Student: How does a nanobody grip a site where greasy strand residues lie between helices and a lysine-rich loop? It has to cover hydrocarbon while also satisfying charges and backbone groups. The target is Na(+)-translocating NADH-quinone reductase subunit F.

Target sequence: MEFTEEELHYMAMNFIGEELQKMGFEFLAVNSKLKKHPQFVTYKKNEKNIFVLVQASLPPDDYTRLPAIASKMVAHAREQDARVWFAGVGITHADDLSRKPVKGEAYKLLFNGFNFLS

Starting nanobody: EVQLVESGGGLVQPGGSLRLSCAASGFEFEPDLNIHWVRRAPGKGEELVARLYSFIGNTYYADSVKGRFTISADISKNTAYLQMNSLRVEDTAVYYCAREKDDDEVLISVDPDLHWGQGTLVTVSS

Here is the predicted structure of the unmutated complex.
Amino acid sequence: MEFTEEELHYMAMNFIGEELQKMGFEFLAVNSKLKKHPQFVTYKKNEKNIFVLVQASLPPDDYTRLPAIASKMVAHAREQDARVWFAGVGITHADDLSRKPVKGEAYKLLFNGFNFLS
Amino acid sequence: EVQLVESGGGLVQPGGSLRLSCAASGFEFEPDLNIHWVRRAPGKGEELVARLYSFIGNTYYADSVKGRFTISADISKNTAYLQMNSLRVEDTAVYYCAREKDDDEVLISVDPDLHWGQGTLVTVSS
């Protein structure tokens, strides 16, 4: 059984949300539904807020490819004196990185760090 | 009909406590629930009081309520809560629980677009 787009989105958001918390960020806002951006608005004392874009991708798509709304988000963040980070998350079958994940079987999350868009 | 139903409001003296509940009606809360408590005082706009992003246990509190209010959820009971302690007259408001609208429109906004419940009145008065 295949994962839905919504399920893949939540998997990516949960992973990135935990990464952000480990880095000491607080979340001022969370947009958790598909197509709602940015996914996280973060705060850390004495630092600019960060608008974090999170995008799940499946093989064979390049999970590091910037989302279509990246330039609009950078413009929006500039108006609010905030930075923009992108977190691309590839989701694959555990046994084969070129294979899509299957419900009930082991899967793997691929993440090559944040891309600092501003 | 899919809706959020608040309860637990009432009249309380300053320094008192109330526990608000927010129950899902016609649907079940998702495991990664992103639930908000928003209040609207007479003659004032809306204020985000607290937010819980439940799967990772992340919480947000407005400065005006930090240390006095606690947001929580019991997913198995389809209910979220706001425990309000050390209540003050300025906490008097209608309290709403709110959840992101479930539509497929692209949105670029630092504030989520929320669907509110009907609200429950909290009055703090001696």

Tutor: Every structure and every verdict on binding here comes from prediction, with nothing measured. I put "target" before the target's residues; all others, including every changed one, are the binder's.

Student: If Ile56 to Leu and Leu107 to Ile go in, is the predicted complex more or less stable?

Tutor: Less stable. In CDR2, Ile56 lies against target Asn14, Gly17, Glu18 and Phe27, whereas leucine loses target Glu18 and Phe27. In CDR3, Ile107 keeps the backbone hydrogen bonds to target Lys35 and His37. The poorer fit at 56 may be responsible, but neither change is tested alone. The start remains the best design so far.

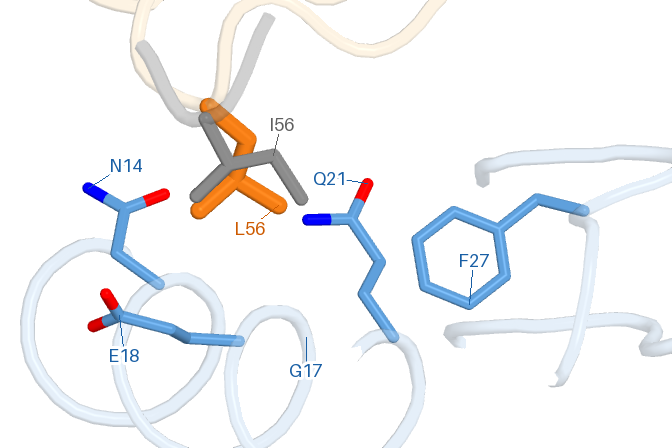
Ile56 to Leu, with the old side chain gray, the new one orange, and target Asn14, Gly17, Glu18 and Phe27 blue. In every panel, a dashed line is a polar contact in that particular model; the description keeps to bonds found in a majority of the models.

Student: Do Ile56 to Gln, Glu105 to Val and Asp111 to Asn compromise predicted binding?

Tutor: Yes, severely, and no reliable pose emerges. Glutamine puts a polar amide where Ile56 covers target Phe27. In CDR3, Glu105 has a backbone hydrogen bond to target Lys36, and Asp111 grazes target Asn31. Removing their charges near a lysine-rich loop could also hurt.

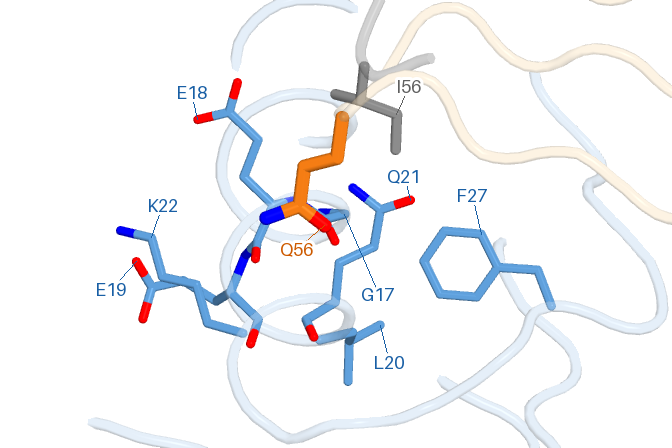
Ile56 to Gln, overlaid on the earlier pose near target Gly17, Glu18 and Phe27.

Student: Is the design with Phe55 to Ala and Glu100 to Asp expected to bind more strongly than the start?

Tutor: No, far more weakly, and its placement is uncertain. Phe55 in CDR2 originally touches target Asn14, while Glu100 in CDR3 hydrogen-bonds to target Ser32 and the backbone of target Lys33. Aspartate keeps the charge but may be too short for those bonds, and alanine gives up the ring.

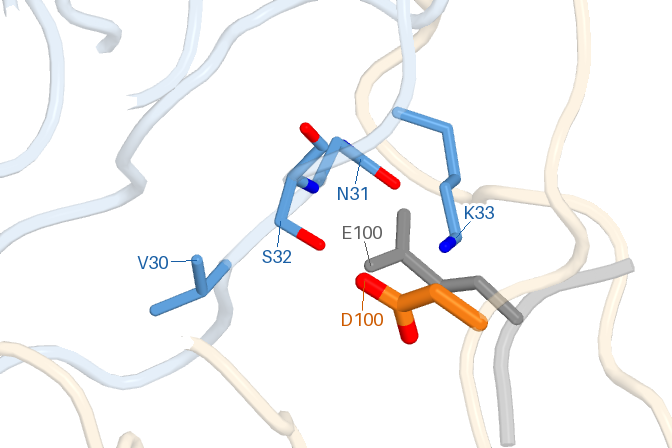
Glu100 to Asp, overlaid on the earlier pose near target Asn31, Ser32 and Lys33.

Student: Pick a word for predicted binding with Asp32 to Phe and Glu100 to Tyr: stronger or weaker?

Tutor: Weaker, by a lot. Asp32 in CDR1 rests against target Tyr10, and Glu100 against the target loop around Ser32. Both acids become bulky aromatics, which may suit that positive loop poorly, though there is no trustworthy pose to confirm it.

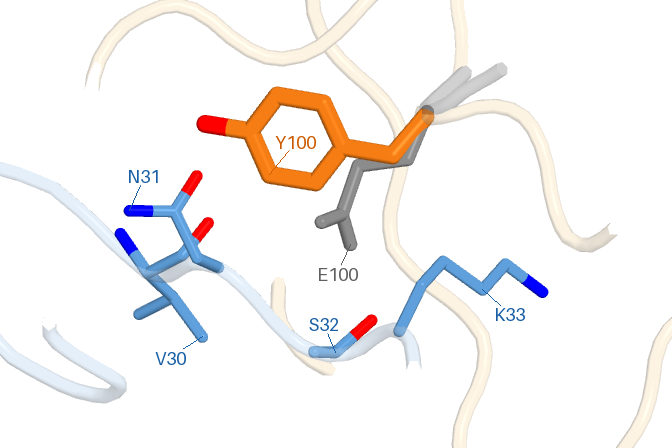
Glu100 to Tyr, overlaid on the earlier pose beside target Val30 through Lys33.

Student: With Val106 to Glu and Ile108 to Leu, is the modelled complex more or less stable?

Tutor: Much less stable. In the starting CDR3, Val106 leans on target Lys35, and Ile108 nestles against target Ile69, Lys72, Met73 and His76 in a helix. One change adds charge and the other moves a branch, but with the new pose unresolved, the contacts don't explain the loss.

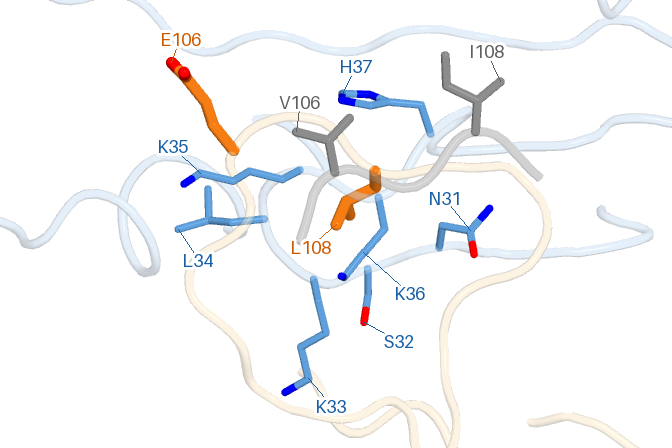
Ile108 to Leu and Val106 to Glu, overlaid on the earlier pose with target Asn31 through His37.

Student: Are Asn34 to Ser and Pro112 to His predicted to compromise binding?

Tutor: Yes, badly, leaving no dependable pose. Asn34 in CDR1 hydrogen-bonds to the backbone of target Val30, which the shorter serine might not reach. Pro112 only brushes target Ala29, Val30 and Asn31, but replacing its rigid ring could reshape CDR3.

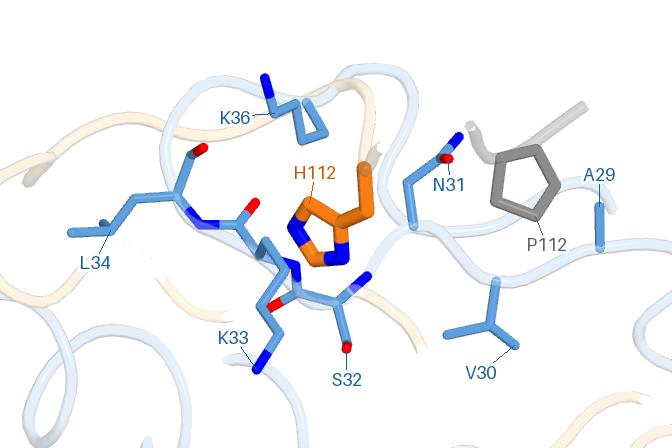
Pro112 to His, overlaid on the earlier pose near target Ala29, Val30 and Asn31.

Student: Do Phe55 to Ile and Glu105 to Tyr make a stronger predicted binder?

Tutor: No, a far weaker one. The ring against target Asn14 becomes a side chain branched close to the backbone, and an acid beside target Lys36 becomes aromatic. Either shape or lost charge could matter; the new contacts are too uncertain to say.

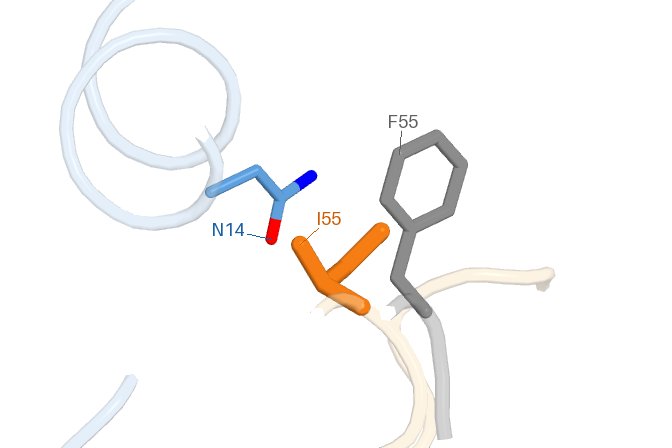
Phe55 to Ile, overlaid on the earlier pose beside target Asn14.

Student: For Tyr53 to Phe, Asp103 to Glu and Pro112 to Leu, is the prediction stronger or weaker binding?

Tutor: Weaker. The binder shifts. Tyr53 in CDR2 touches target Val30 and Phe40, whereas Phe53 lies along target Phe27, Leu28, Ala29 and Val30. In CDR3, Glu103 loses aspartate's salt bridge to target Lys36, and Leu112 makes only glancing contact. Arg51 also loses its hydrogen bond to the backbone of target Phe27. These polar losses may outweigh the new packing.

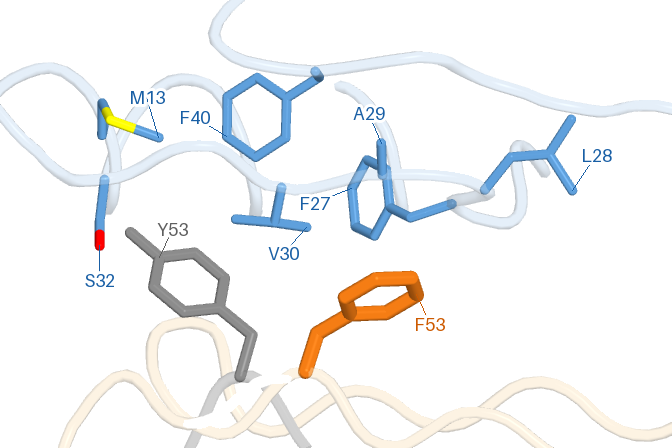
Tyr53 to Phe, with target Phe27 through Val30 and Phe40.

Student: If Asn34 to Pro, Tyr53 to Lys and Ile108 to Asn go in, is the computed complex more or less stable?

Tutor: Far less stable, with no convincing pose. Proline lacks the amide that bonds to target Val30, lysine brings charge toward target Val30 and Phe40, and asparagine replaces hydrocarbon against target Ile69 and Met73. Any of these could be costly.

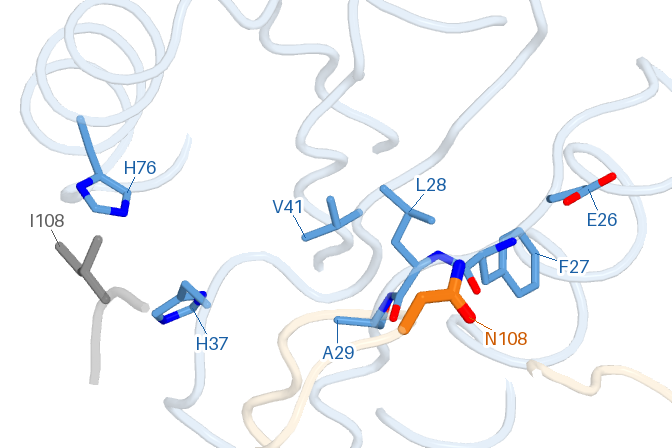
Ile108 to Asn, overlaid on the earlier pose with target Leu28, His37, Val41 and His76.

Student: Do Asn34 to Ser, Leu107 to Tyr and Val110 to Leu compromise expected binding?

Tutor: Yes, greatly. Serine again shortens the partner of target Val30. Leu107 lies against target Lys36, and Val110 in CDR3 against target Val41, Phe51 and Gln80. Larger replacements might crowd those spots, but the pose is too doubtful to tell.

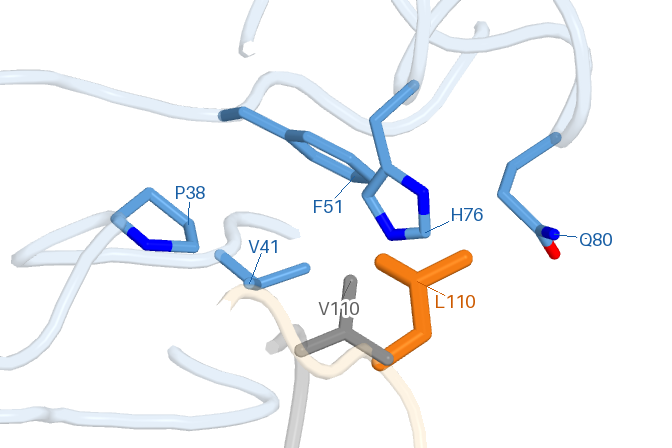
Val110 to Leu, with target Val41, Phe51 and Gln80.

Student: Is the design with Asp32 to Thr, Phe55 to Thr and Ile108 to Ser predicted to be stronger?

Tutor: No, much weaker, and it cannot be placed reliably. Small polar side chains replace those touching target Tyr10, target Asn14 and the helix around target Met73, probably burying less surface. The start is still the best design so far.

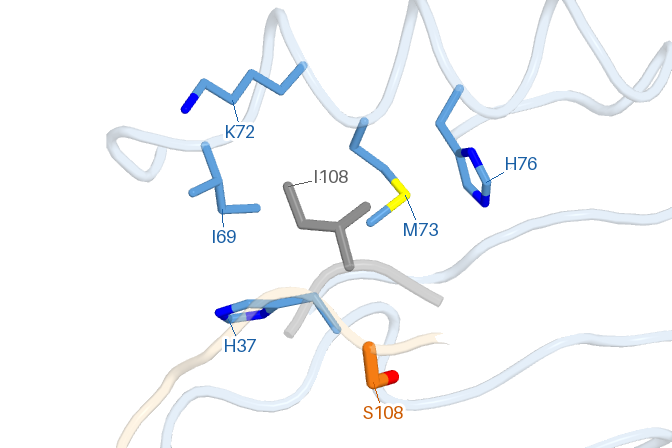
Ile108 to Ser, overlaid on the earlier pose near target Ile69, Lys72, Met73 and His76.

Student: Which word fits predicted binding with Tyr53 to Phe and Val106 to Glu: stronger or weaker?

Tutor: Stronger, so both changes carry forward in the best design so far. The pose shifts, and Phe53 leaves target Phe40 to cover target Phe27 through Val30, a greasy stretch that plausibly suits a ring without a hydroxyl. Where Val106 touches target Lys35, Glu106 pairs backbone to backbone with target His37 and reaches target Ile69. Phe55 gains target Met13 and Val30.

Each change also appears in an earlier losing design, so context seems to matter, and neither earns the credit alone.

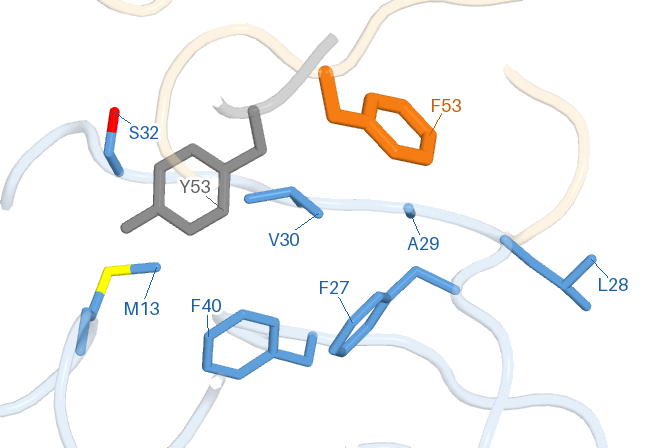
Tyr53 to Phe, with target Met13, Phe27 through Val30, and Phe40.

Student: If Arg51 to Lys and Phe55 to Val go into that design, is the predicted complex more or less stable?

Tutor: Less stable. Phe55 now spans target Tyr10, Met13, Asn14, Val30 and Ser32, while valine keeps only target Tyr10 and Ser32. Lys51 in CDR2 moves arginine's hydrogen bond from the backbone of target Phe27 to that of target Leu28. Valine's short reach is a likely cost, though lysine may contribute.

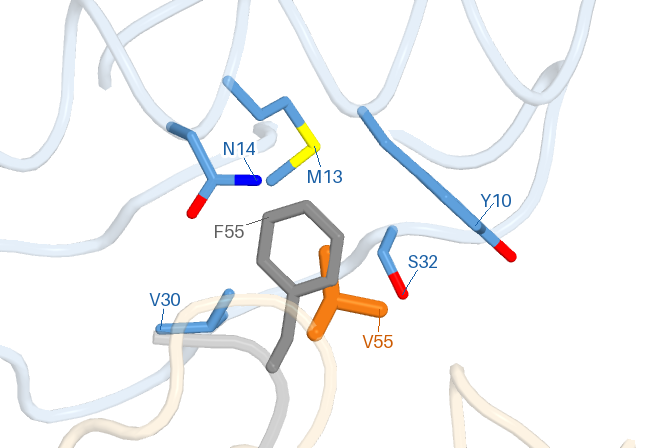
Phe55 to Val, with target Tyr10, Met13, Asn14, Val30 and Ser32.

Student: Do Phe53 to Asn and Phe55 to Gly compromise modelled binding relative to the best design so far?

Tutor: Yes, they do. Asn53 keeps target Val30 and hydrogen-bonds to target Ser32, but gives up target Phe27, Leu28 and Ala29. Gly55 merely skims target Tyr10 and Ser32. The new bond apparently cannot repay the lost hydrophobic packing.

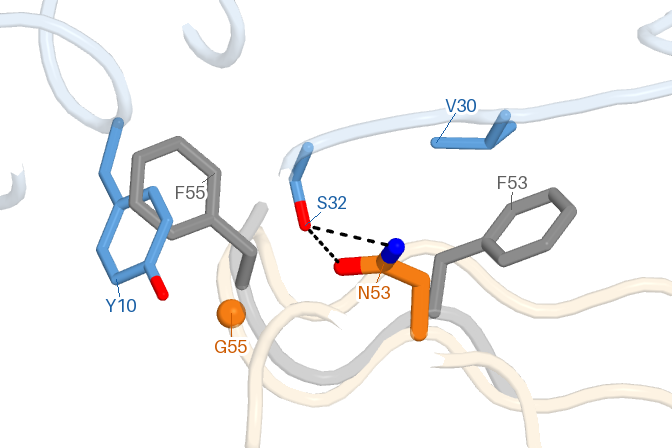
Phe53 to Asn and Phe55 to Gly, with the old binder overlaid on the new pose near target Tyr10, Val30 and Ser32.

Student: Do Phe55 to Leu, Asp103 to Leu and Asp104 to Thr give a stronger predicted binder?

Tutor: Yes, stronger, and all three carry forward. Leu55 lets go of target Val30 and Ser32 but holds target Tyr10, Met13 and Asn14. Leu103 trades a salt bridge and backbone hydrogen bond with target Lys36 for packing against target Lys33 and Lys36, whose long carbon chains may welcome it. Thr104, like the aspartate, hardly meets target Lys36. The gain belongs to the set.

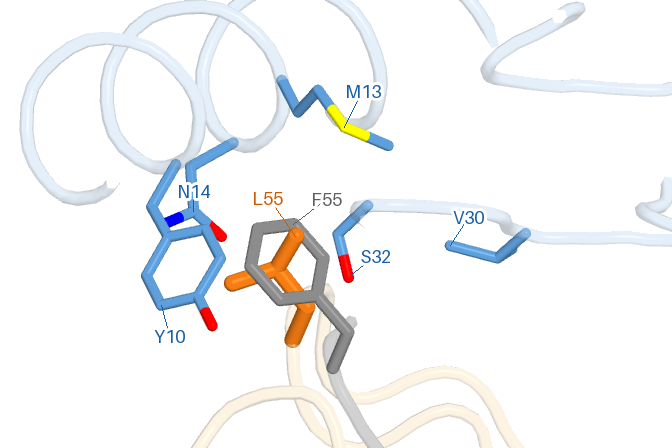
Phe55 to Leu, with target Tyr10, Met13, Asn14, Val30 and Ser32.

Student: With Gly57 to Arg, Ile108 to Leu and Val110 to Ile, is expected binding stronger or weaker?

Tutor: Neither; about equal, so these changes are not kept. Position 57 in CDR2 has no lasting target contact either way. Leu108 loses target Pro38 but keeps the backbone hydrogen bonds to target His37 and His76. Ile110 keeps target Leu28 and exchanges target Val41 for target Phe51 and Gln80. This pose seems to tolerate such similar side chains.

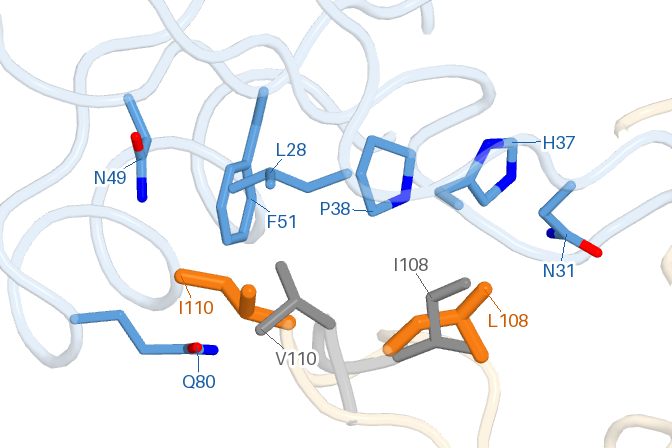
Ile108 to Leu and Val110 to Ile, with target Leu28, His37, Pro38, Phe51 and Gln80.

Student: Which design is best overall?

Tutor: The one with Tyr53 to Phe, Phe55 to Leu, Asp103 to Leu, Asp104 to Thr and Val106 to Glu. It is predicted to bind far better than the start, with a confidently modelled interface.

Final sequence: EVQLVESGGGLVQPGGSLRLSCAASGFEFEPDLNIHWVRRAPGKGEELVARLFSLIGNTYYADSVKGRFTISADISKNTAYLQMNSLRVEDTAVYYCAREKDLTEELISVDPDLHWGQGTLVTVSS

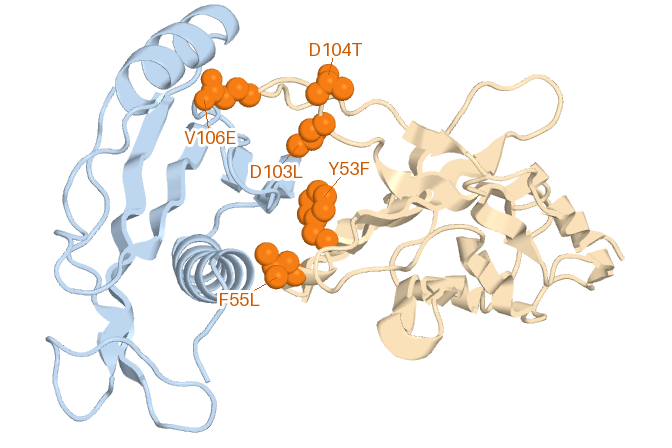
The whole final complex, with the target pale blue, the binder pale orange and the changed side chains as orange spheres.

Student: So what does this target want from a binder?

Tutor: The predictions favor a hydrophobic CDR2: Phe53 along target Phe27 through Val30, Leu55 reaching target Tyr10, Met13 and Asn14, and Ile56 against target Phe27, Val30 and Phe40. In CDR3, they favor Leu103 against the target's loop lysines, aliphatic side chains at 107, 108 and 110, and backbone pairing of Glu106 and Ile108 with target His37. Around that packing, Asn34 and Arg51 hydrogen-bond to the target's strand backbone, while Glu30 and Asp32 form salt bridges with target Lys33.

They disfavor designs with small or polar residues at 53, 55 or 108, and those replacing Asn34, Ile56, Glu100 or Glu105. Those changes all come with others, so each warning is an inference, and a change that loses in one combination can still belong in another.